Side-chain changes in a minibinder against BolA

The target is the DNA-binding transcriptional regulator BolA.

Target sequence: MNRKARIEEALKDAFDPMHLEVVDESHMHSVPAGAESHFKVLLVSESFADKTLVARHRLLNRTLSPELEGGLHALALHTWTPEEWFAKGGKVPESPPCQGGSKAG

Starting binder sequence: GEEEEYEELKELFEELKREERERAKRRGIKRLALYLLIAKKNGVIVLIISDDEKEAERVINYYMEKYKDDGIMVIKDVFDVQ

Predicted starting complex, target first:
């Protein structure tokens, strides 16, 4: 099981999410193919109700601790309640444009 | 509000530093970069952990540029593990 799949499984188990996206973004950085070192996560869960962004991160970090030890270099976490996600139109906005080769998603 | 969240961010950073220092010791790493970024408008936190200080700086600069209009907060530390 690769790191992407392990992250997906751990987050599903811990947060029972309404919506979950785990994206390996390693290819956007100067790293070897298959490095699995840079991830973007979108996690929509009722578990985040009444929690600050930092409190939400604390929960995710505990869940993802084994992957941090295993060489994960960067983790970009989007953590929303269902209410917050619907207020954004139910989509993750694409990041502002970058020069020189940005990718969707 | 924001003052409480910044203090909470600093506390989280110190917790992470203690934990990552212990992990780094077990792996024989001597020096570690730990960077934490919040982009509040988009609800994003970025955590970077690397024994390559130059790589860590390139990665955090990528995210700082990506979220530059979001009201970002960043804490950076490069420290000896032992």
């Amino acid at each position: 099981m690769n790191r992407k799949a392990r992250i997906e499984e751990a987050l599903k188990d811990a947060f029972d999410p309404m919506h979950l996206e785990v994206v390996d973004e390693s290819h956007m950085h100067s790293v070897p193919a298959g490095a699995e070192s840079h991830f973007k996560v979108l996690l929509v869960s009722e578990s985040f109700a009444d929690k600050t962004l930092v409190a939400r991160h604390r929960l995710l970090n505990r869940t993802l601790s084994p992957e941090l030890e295993g060489g994960l270099h960067a983790l970009a976490l989007h953590t929303w309640t269902p209410e917050e996600w619907f207020a954004k139109g139910g989509k993750v906005p694409e990041s502002p444009p970058c020069q020189g080769g940005s990718k969707a998603g | 509000g924001e003052e409480e969240e910044y203090e909470e961010l600093k506390e989280l950073f110190e917790e992470l530093k203690r934990e990552e220092r212990e992990r780094a010791k077990r792996r024989g790493i001597k020096r570690l970069a730990l960077y934490l970024l919040i982009a509040k408008k988009n609800g994003v936190i970025v955590l970077i952990i690397s024994d390559d200080e130059k790589e860590a700086e390139r990665v955090i600069n990528y995210y700082m540029e990506k979220y530059k209009d979001d009201g970002i907060m960043v804490i950076k530390d490069v420290f000896d593990v032992q």

All structures and binding outcomes described here are computed predictions, not measurements.

In round 1, changing binder Val59 to Asp produces tighter predicted binding than the starting design. Valine, in the binder's second helix, only rests against target His38, whereas aspartate hydrogen bonds to both His29 and His38 of the target. A small, charged acceptor seems to suit this pair of histidines. The variant becomes the current lead.

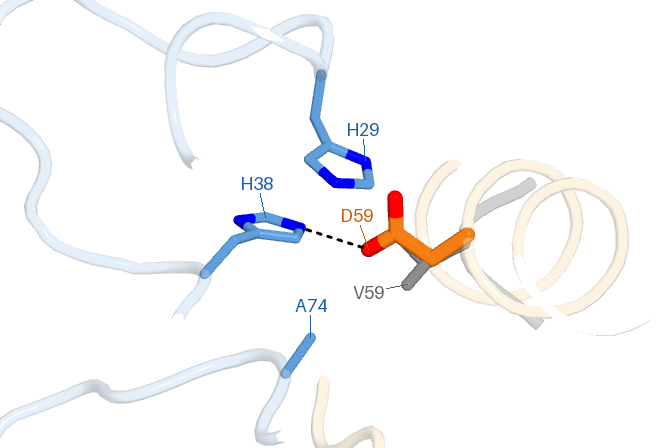
Binder Val59 to Asp beside target His29, His38 and Ala74, with the old side chain in gray, the new one in orange and target residues in blue. These views use one predicted model apiece and draw its polar contacts as dashes; a bond that most other predictions lack is treated as absent in the text.

Round 2 changes Tyr62 to Phe, and the predicted affinity improves. Tyrosine at this second-helix position contacts target His29, while phenylalanine also reaches target Met28. Losing the hydroxyl may help the ring settle against the nonpolar methionine, at least in this background. Phe62 is carried forward with Asp59.

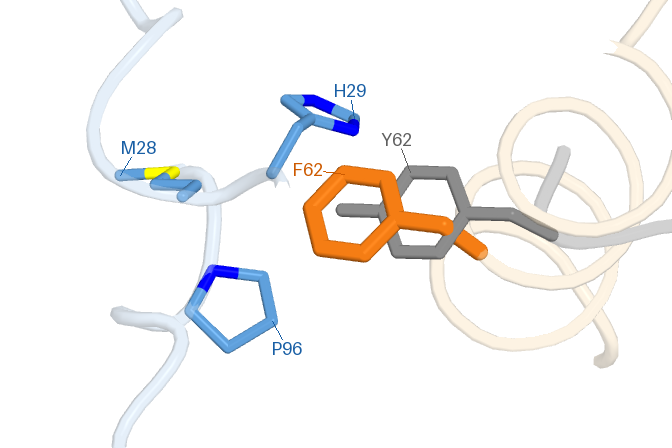
Binder Tyr62 to Phe, with target Met28, His29 and Pro96.

Once Arg23 to Tyr is introduced in round 3, the modelled interaction stays about as strong. Arginine, in the first helix, hydrogen bonds to target Ser65, touches Leu68 and forms a salt bridge with Glu69. Tyrosine merely lies against Glu69, so these polar links appear dispensable. The current lead keeps Arg23.

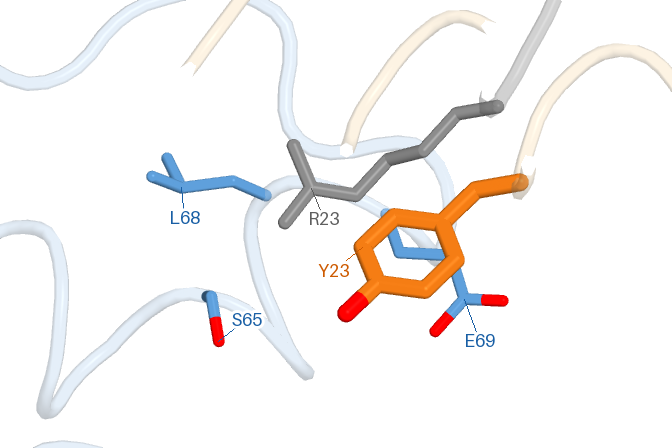
Binder Arg23 to Tyr, with target Ser65, Leu68 and Glu69.

In round 4, the binder with Asp59 to Asn is predicted to underperform the current lead. Asparagine touches target His29 but loses the hydrogen bonds to both histidines. Other contacts rearrange, with binder Glu55 switching its hydrogen bond from target His73 to His38 and binder Phe62 leaving target Met28. Since the amide is nearly the same size as the acid, charge or bonding pattern probably matters. Asp59 stays.

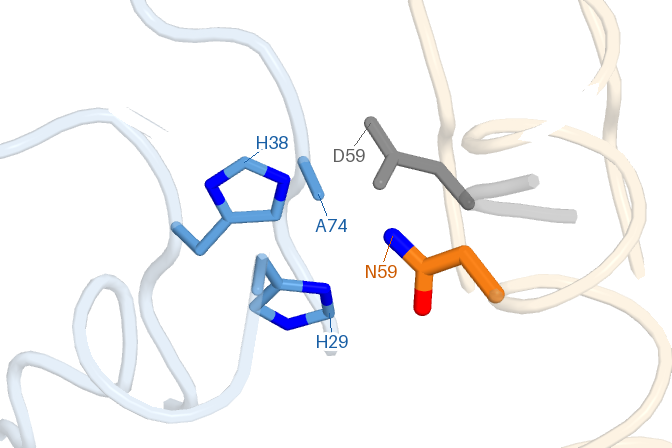
Binder Asp59 to Asn, with target His29, His38 and Ala74.

Taken alone, Glu8 to Met in round 5 is expected to make binding less tight than in the current lead. Both side chains reach from the first helix to target Thr52 and Val54, but only glutamate hydrogen bonds to Thr52. That bond seems worth more than a greasier side chain, and Glu8 is retained.

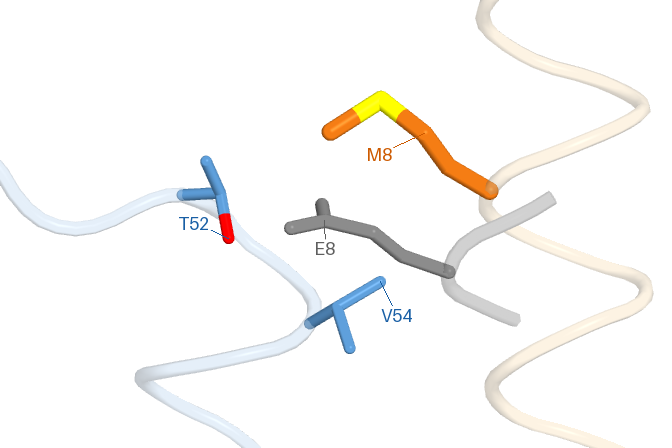
Binder Glu8 to Met, with target Thr52 and Val54.

With Ile48 to Ser in round 6, computed recognition of the target is about equal to that of the current lead. Either residue, on the binder's second strand, only grazes target His73 and Ala74, which may be why a small polar side chain serves as well as a hydrophobic one. The change is not kept.

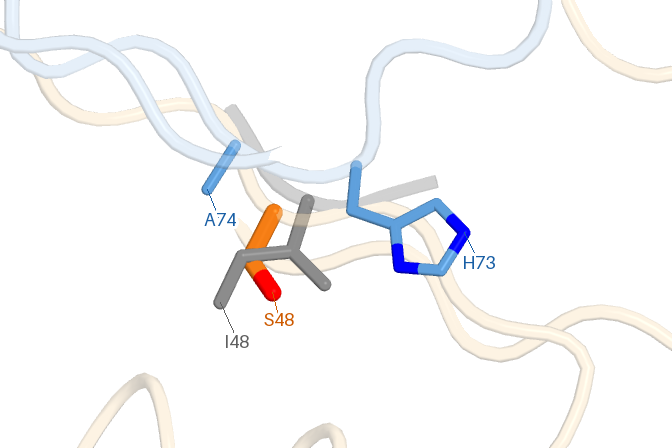
Binder Ile48 to Ser, with target His73 and Ala74.

In round 7, Leu12 to Asp produces far looser predicted binding than the current lead. Leucine, in the first helix, sits against target Val54 and Arg58. Aspartate keeps both contacts and adds a salt bridge to Arg58, but binder Glu8 loses its hold on target Thr52. Placing a charge in a partly nonpolar patch probably costs more than the salt bridge returns. Leu12 stays.

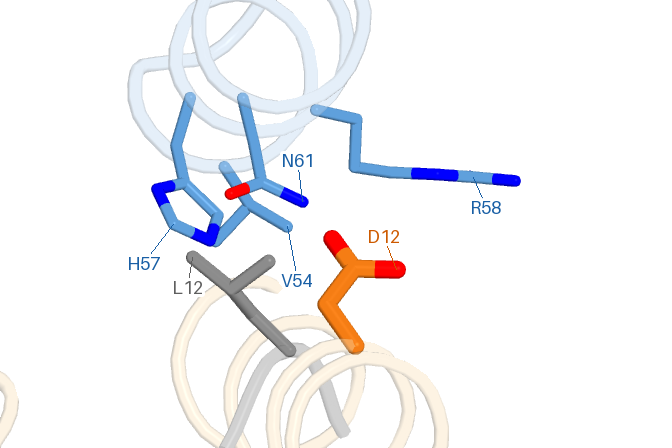
Binder Leu12 to Asp, with target Val54, His57, Arg58 and Asn61.

For Glu15 to Gly in round 8, the predicted affinity holds steady. The first helix gives up a salt bridge to target Arg58, and glycine makes no lasting contact in its place. Surface ion pairs often contribute little because water competes for both partners, which may apply here. The current lead is unchanged.

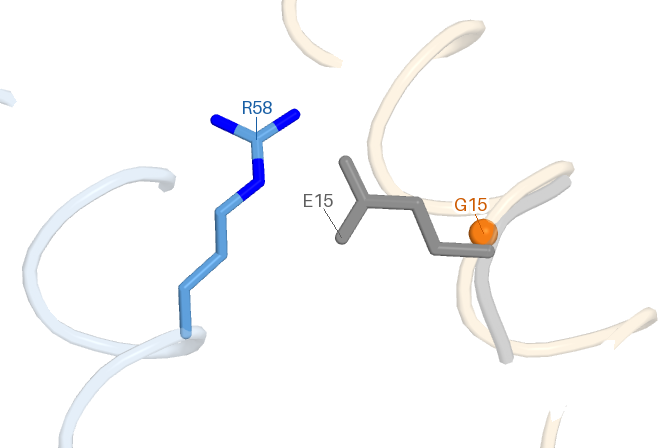
Binder Glu15 to Gly, with target Arg58.

Once Asp59 to Ile is introduced in round 9, the modelled interaction weakens sharply. Isoleucine touches target His29, but its side chain cannot hydrogen bond to either histidine. As with asparagine, binder Glu55 loses its bond to target His73 and binder Phe62 leaves target Met28. This reinforces the case for a carboxylate, and Asp59 remains.

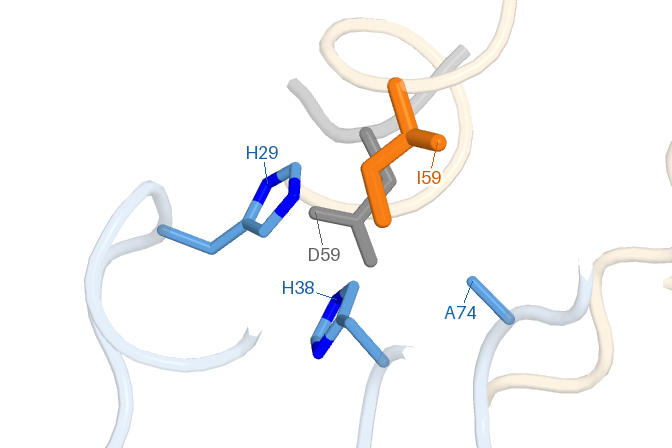
Binder Asp59 to Ile, with target His29, His38 and Ala74.

In round 10, the binder with Glu20 to His is predicted to outbind the current lead by a wide margin. Glutamate, in the first helix, scarcely reaches target Leu68, whereas histidine lies against it. A largely neutral ring is plausibly a better neighbor for leucine than a negative charge. His20 joins Asp59 and Phe62 in the current lead.

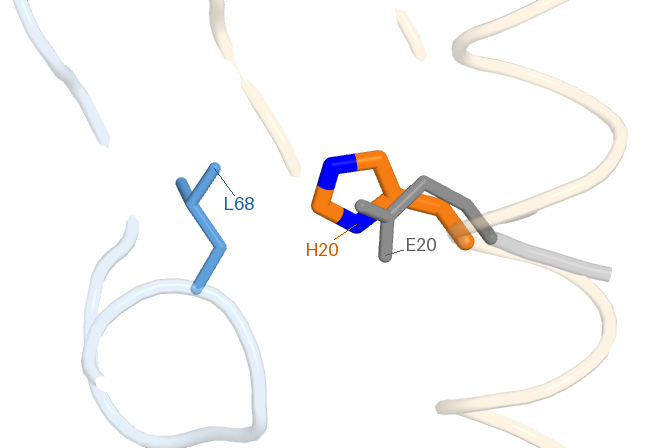
Binder Glu20 to His, with target Leu68.

On its own, Leu47 to Val in round 11 is expected to make binding far less tight. This second-strand position keeps its backbone hydrogen bond with target Leu75. Elsewhere, binder Leu12 and Arg23 lose contact with target Arg58 and Leu68 respectively, while binder Glu11 gains a salt bridge to Arg58. The shorter side chain may underfill the interface, though its own contacts do not explain the loss. Leu47 stays.

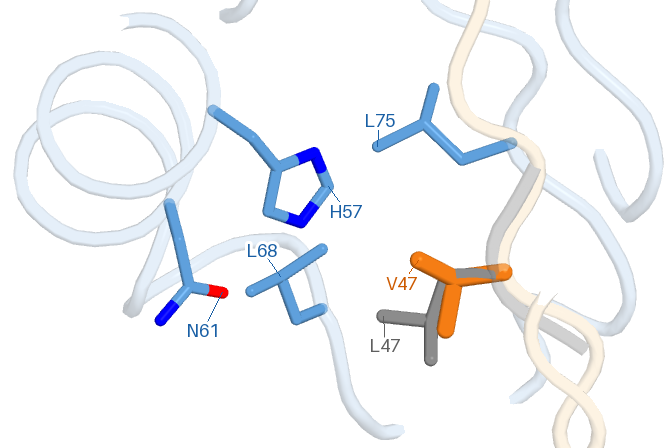
Binder Leu47 to Val, with target His57, Asn61, Leu68 and Leu75.

With Glu55 to Ala in round 12, predicted recognition is poorer than in the current lead. Glutamate extends from the second helix to touch target His73 and hydrogen bond to it, while alanine makes no stable contact. Another target histidine thus seems to favor an acidic partner, and Glu55 is retained.

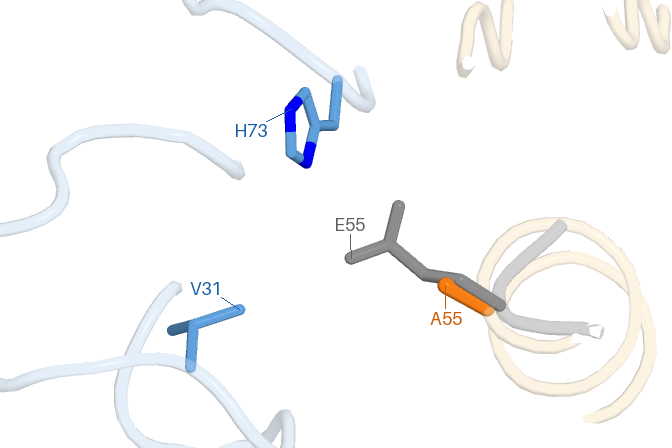
Binder Glu55 to Ala, with target Val31 and His73.

In round 13, Gly43 to Asn produces tighter computed binding than the current lead. Glycine, on the second strand, offers only a backbone hydrogen bond with target Thr79. Asparagine preserves it, adds hydrogen bonds to the Thr79 backbone and target Glu84, and nestles against target Leu53 and Trp80. These additions probably secure this end of the strand. Asn43 is carried forward.

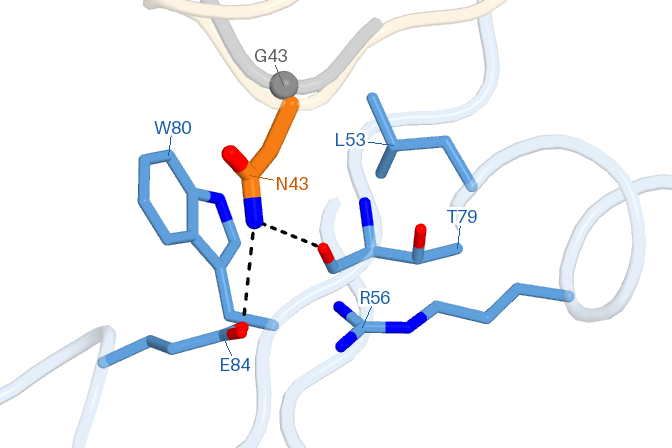
Binder Gly43 to Asn, with target Leu53, Thr79, Trp80 and Glu84.

For Leu16 to Tyr in round 14, the predicted affinity is essentially unchanged. Leucine, in the first helix, only brushes target Asn61. Tyrosine contacts both Asn61 and target His57, hydrogen bonding to the histidine's side chain and backbone. Binder Leu12 loses its own contact with His57, however, so gain and loss may cancel. The current lead keeps Leu16.

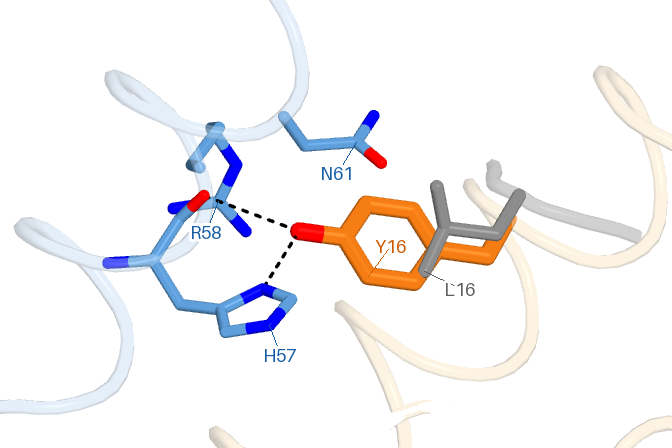
Binder Leu16 to Tyr, with target His57, Arg58 and Asn61.

Once Leu47 to Tyr is introduced in round 15, the modelled interaction weakens greatly. Tyrosine keeps the backbone bond and the contact leucine now makes with target His57, and also presses on target Leu68 and Leu75. Yet binder Arg26, Glu55 and Tyr63 lose their links to target Glu69, His73 and Ala74 respectively. The larger ring may push the partners out of their best fit. Leu47 remains.

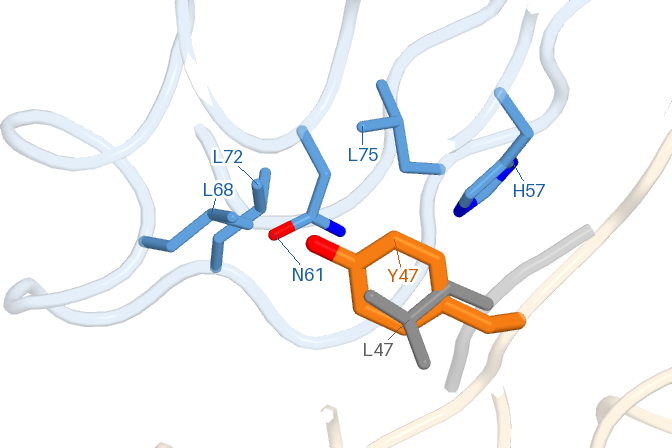
Binder Leu47 to Tyr, with target His57, Leu68 and Leu75.

In round 16, the binder with Phe62 to Tyr is predicted to match the current lead. This reverses round 2, but now either ring contacts both Met28 and His29 of the target. The earlier advantage of phenylalanine may therefore depend on the surrounding sequence. Phe62 stays.

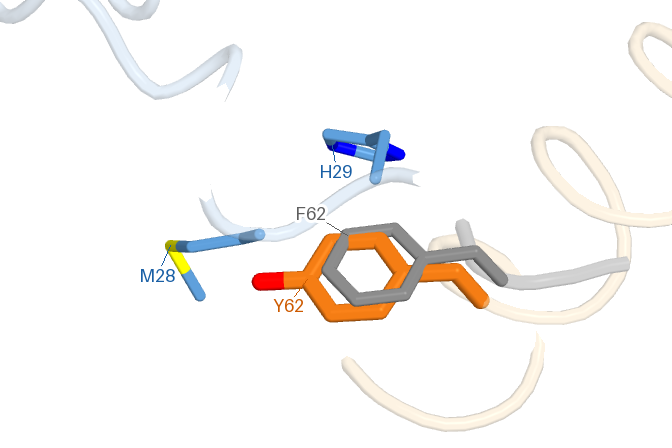
Binder Phe62 to Tyr, with target Met28 and His29.

Taken alone, Ile45 to Trp in round 17 is expected to make binding much less tight. Both residues, on the second strand, contact target Leu53, Val54 and His57 and pair with the backbone of Leu77. Binder Val44 and Arg23, however, lose contact with target Ala76 and Leu68 respectively, suggesting that the bulky indole fits only at a cost elsewhere. Ile45 is retained.

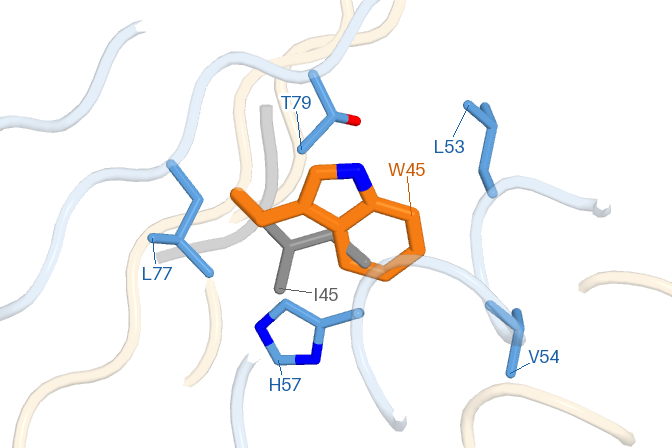
Binder Ile45 to Trp, with target Leu53, Val54, His57 and Leu77.

With Ile45 to Tyr in round 18, computed recognition is poorer than in the current lead. Tyrosine keeps the backbone pairing and the contact with target His57, touches Leu77 and hydrogen bonds to Asn61, but leaves Leu53 and Val54. Contacts shift elsewhere too, and binder Val44 and Arg23 lose the same partners as with tryptophan. Aromatic rings appear to fit less well than isoleucine, which stays.

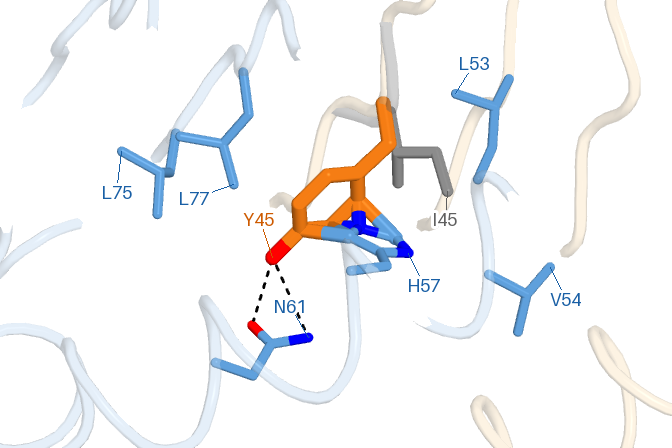
Binder Ile45 to Tyr, with target Leu53, Val54, His57, Asn61 and Leu77.

In round 19, Arg27 to Lys produces predicted binding equivalent to that of the current lead. Arginine, in the first helix, rests against target Gly70, while lysine hydrogen bonds to the backbone of target Glu69. This loop seems to accept either long, basic side chain, and the change is not kept.

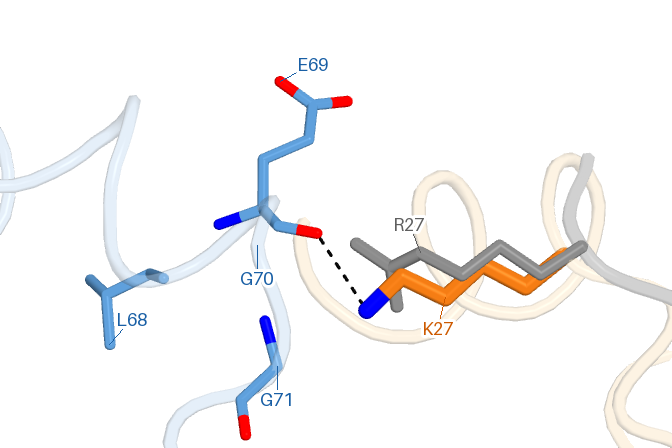
Binder Arg27 to Lys, with target Leu68, Glu69, Gly70 and Gly71.

The best design overall is the lead from round 13, which combines Glu20 to His, Gly43 to Asn, Val59 to Asp and Tyr62 to Phe. It is predicted to bind far better than the starting design, and its interface is modelled with confidence.

Final binder sequence: GEEEEYEELKELFEELKREHRERAKRRGIKRLALYLLIAKKNNVIVLIISDDEKEAERDINFYMEKYKDDGIMVIKDVFDVQ

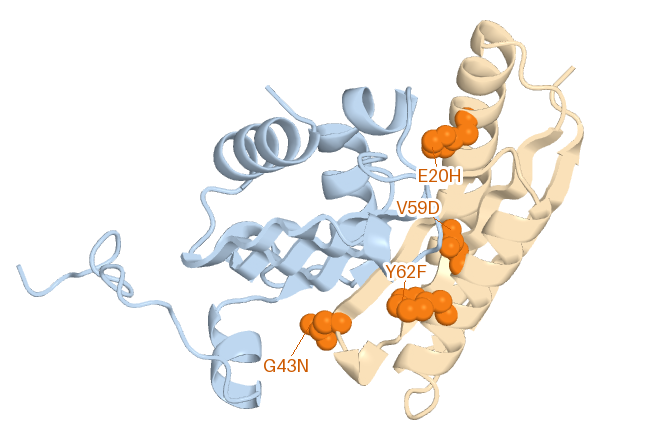
The whole final complex, with the target in pale blue, the binder in pale orange and the side chains that differ from the start as orange spheres.

The predictions favor a binder whose second strand pairs with BolA backbone to backbone, joining binder positions 43, 45, 47 and 49 to target Thr79, Leu77, Leu75 and His73. Along that strand they prefer medium-sized aliphatic side chains, Ile45 and Leu47, together with Asn43 to reach target Trp80 and Glu84. Aromatic rings at 45 or 47 are best avoided, as is shortening 47 to valine.

On the binder's second helix, the models favor acids facing the target's histidines, with Asp59 at His29 and His38 and Glu55 at His73. Every neutral residue tried at those positions lowers predicted affinity, while position 62 accepts either phenylalanine or tyrosine in the final background. On the first helix they favor Glu8 as a hydrogen bond partner for target Thr52, nonpolar Leu12 against target Val54, and His20 against target Leu68, with acids at 12 and 20 strongly disfavored. Binder positions 15, 16, 23, 27 and 48 each tolerate the one substitution tried. An added salt bridge or larger ring is no assurance of tighter predicted binding, particularly when it disturbs contacts already in place.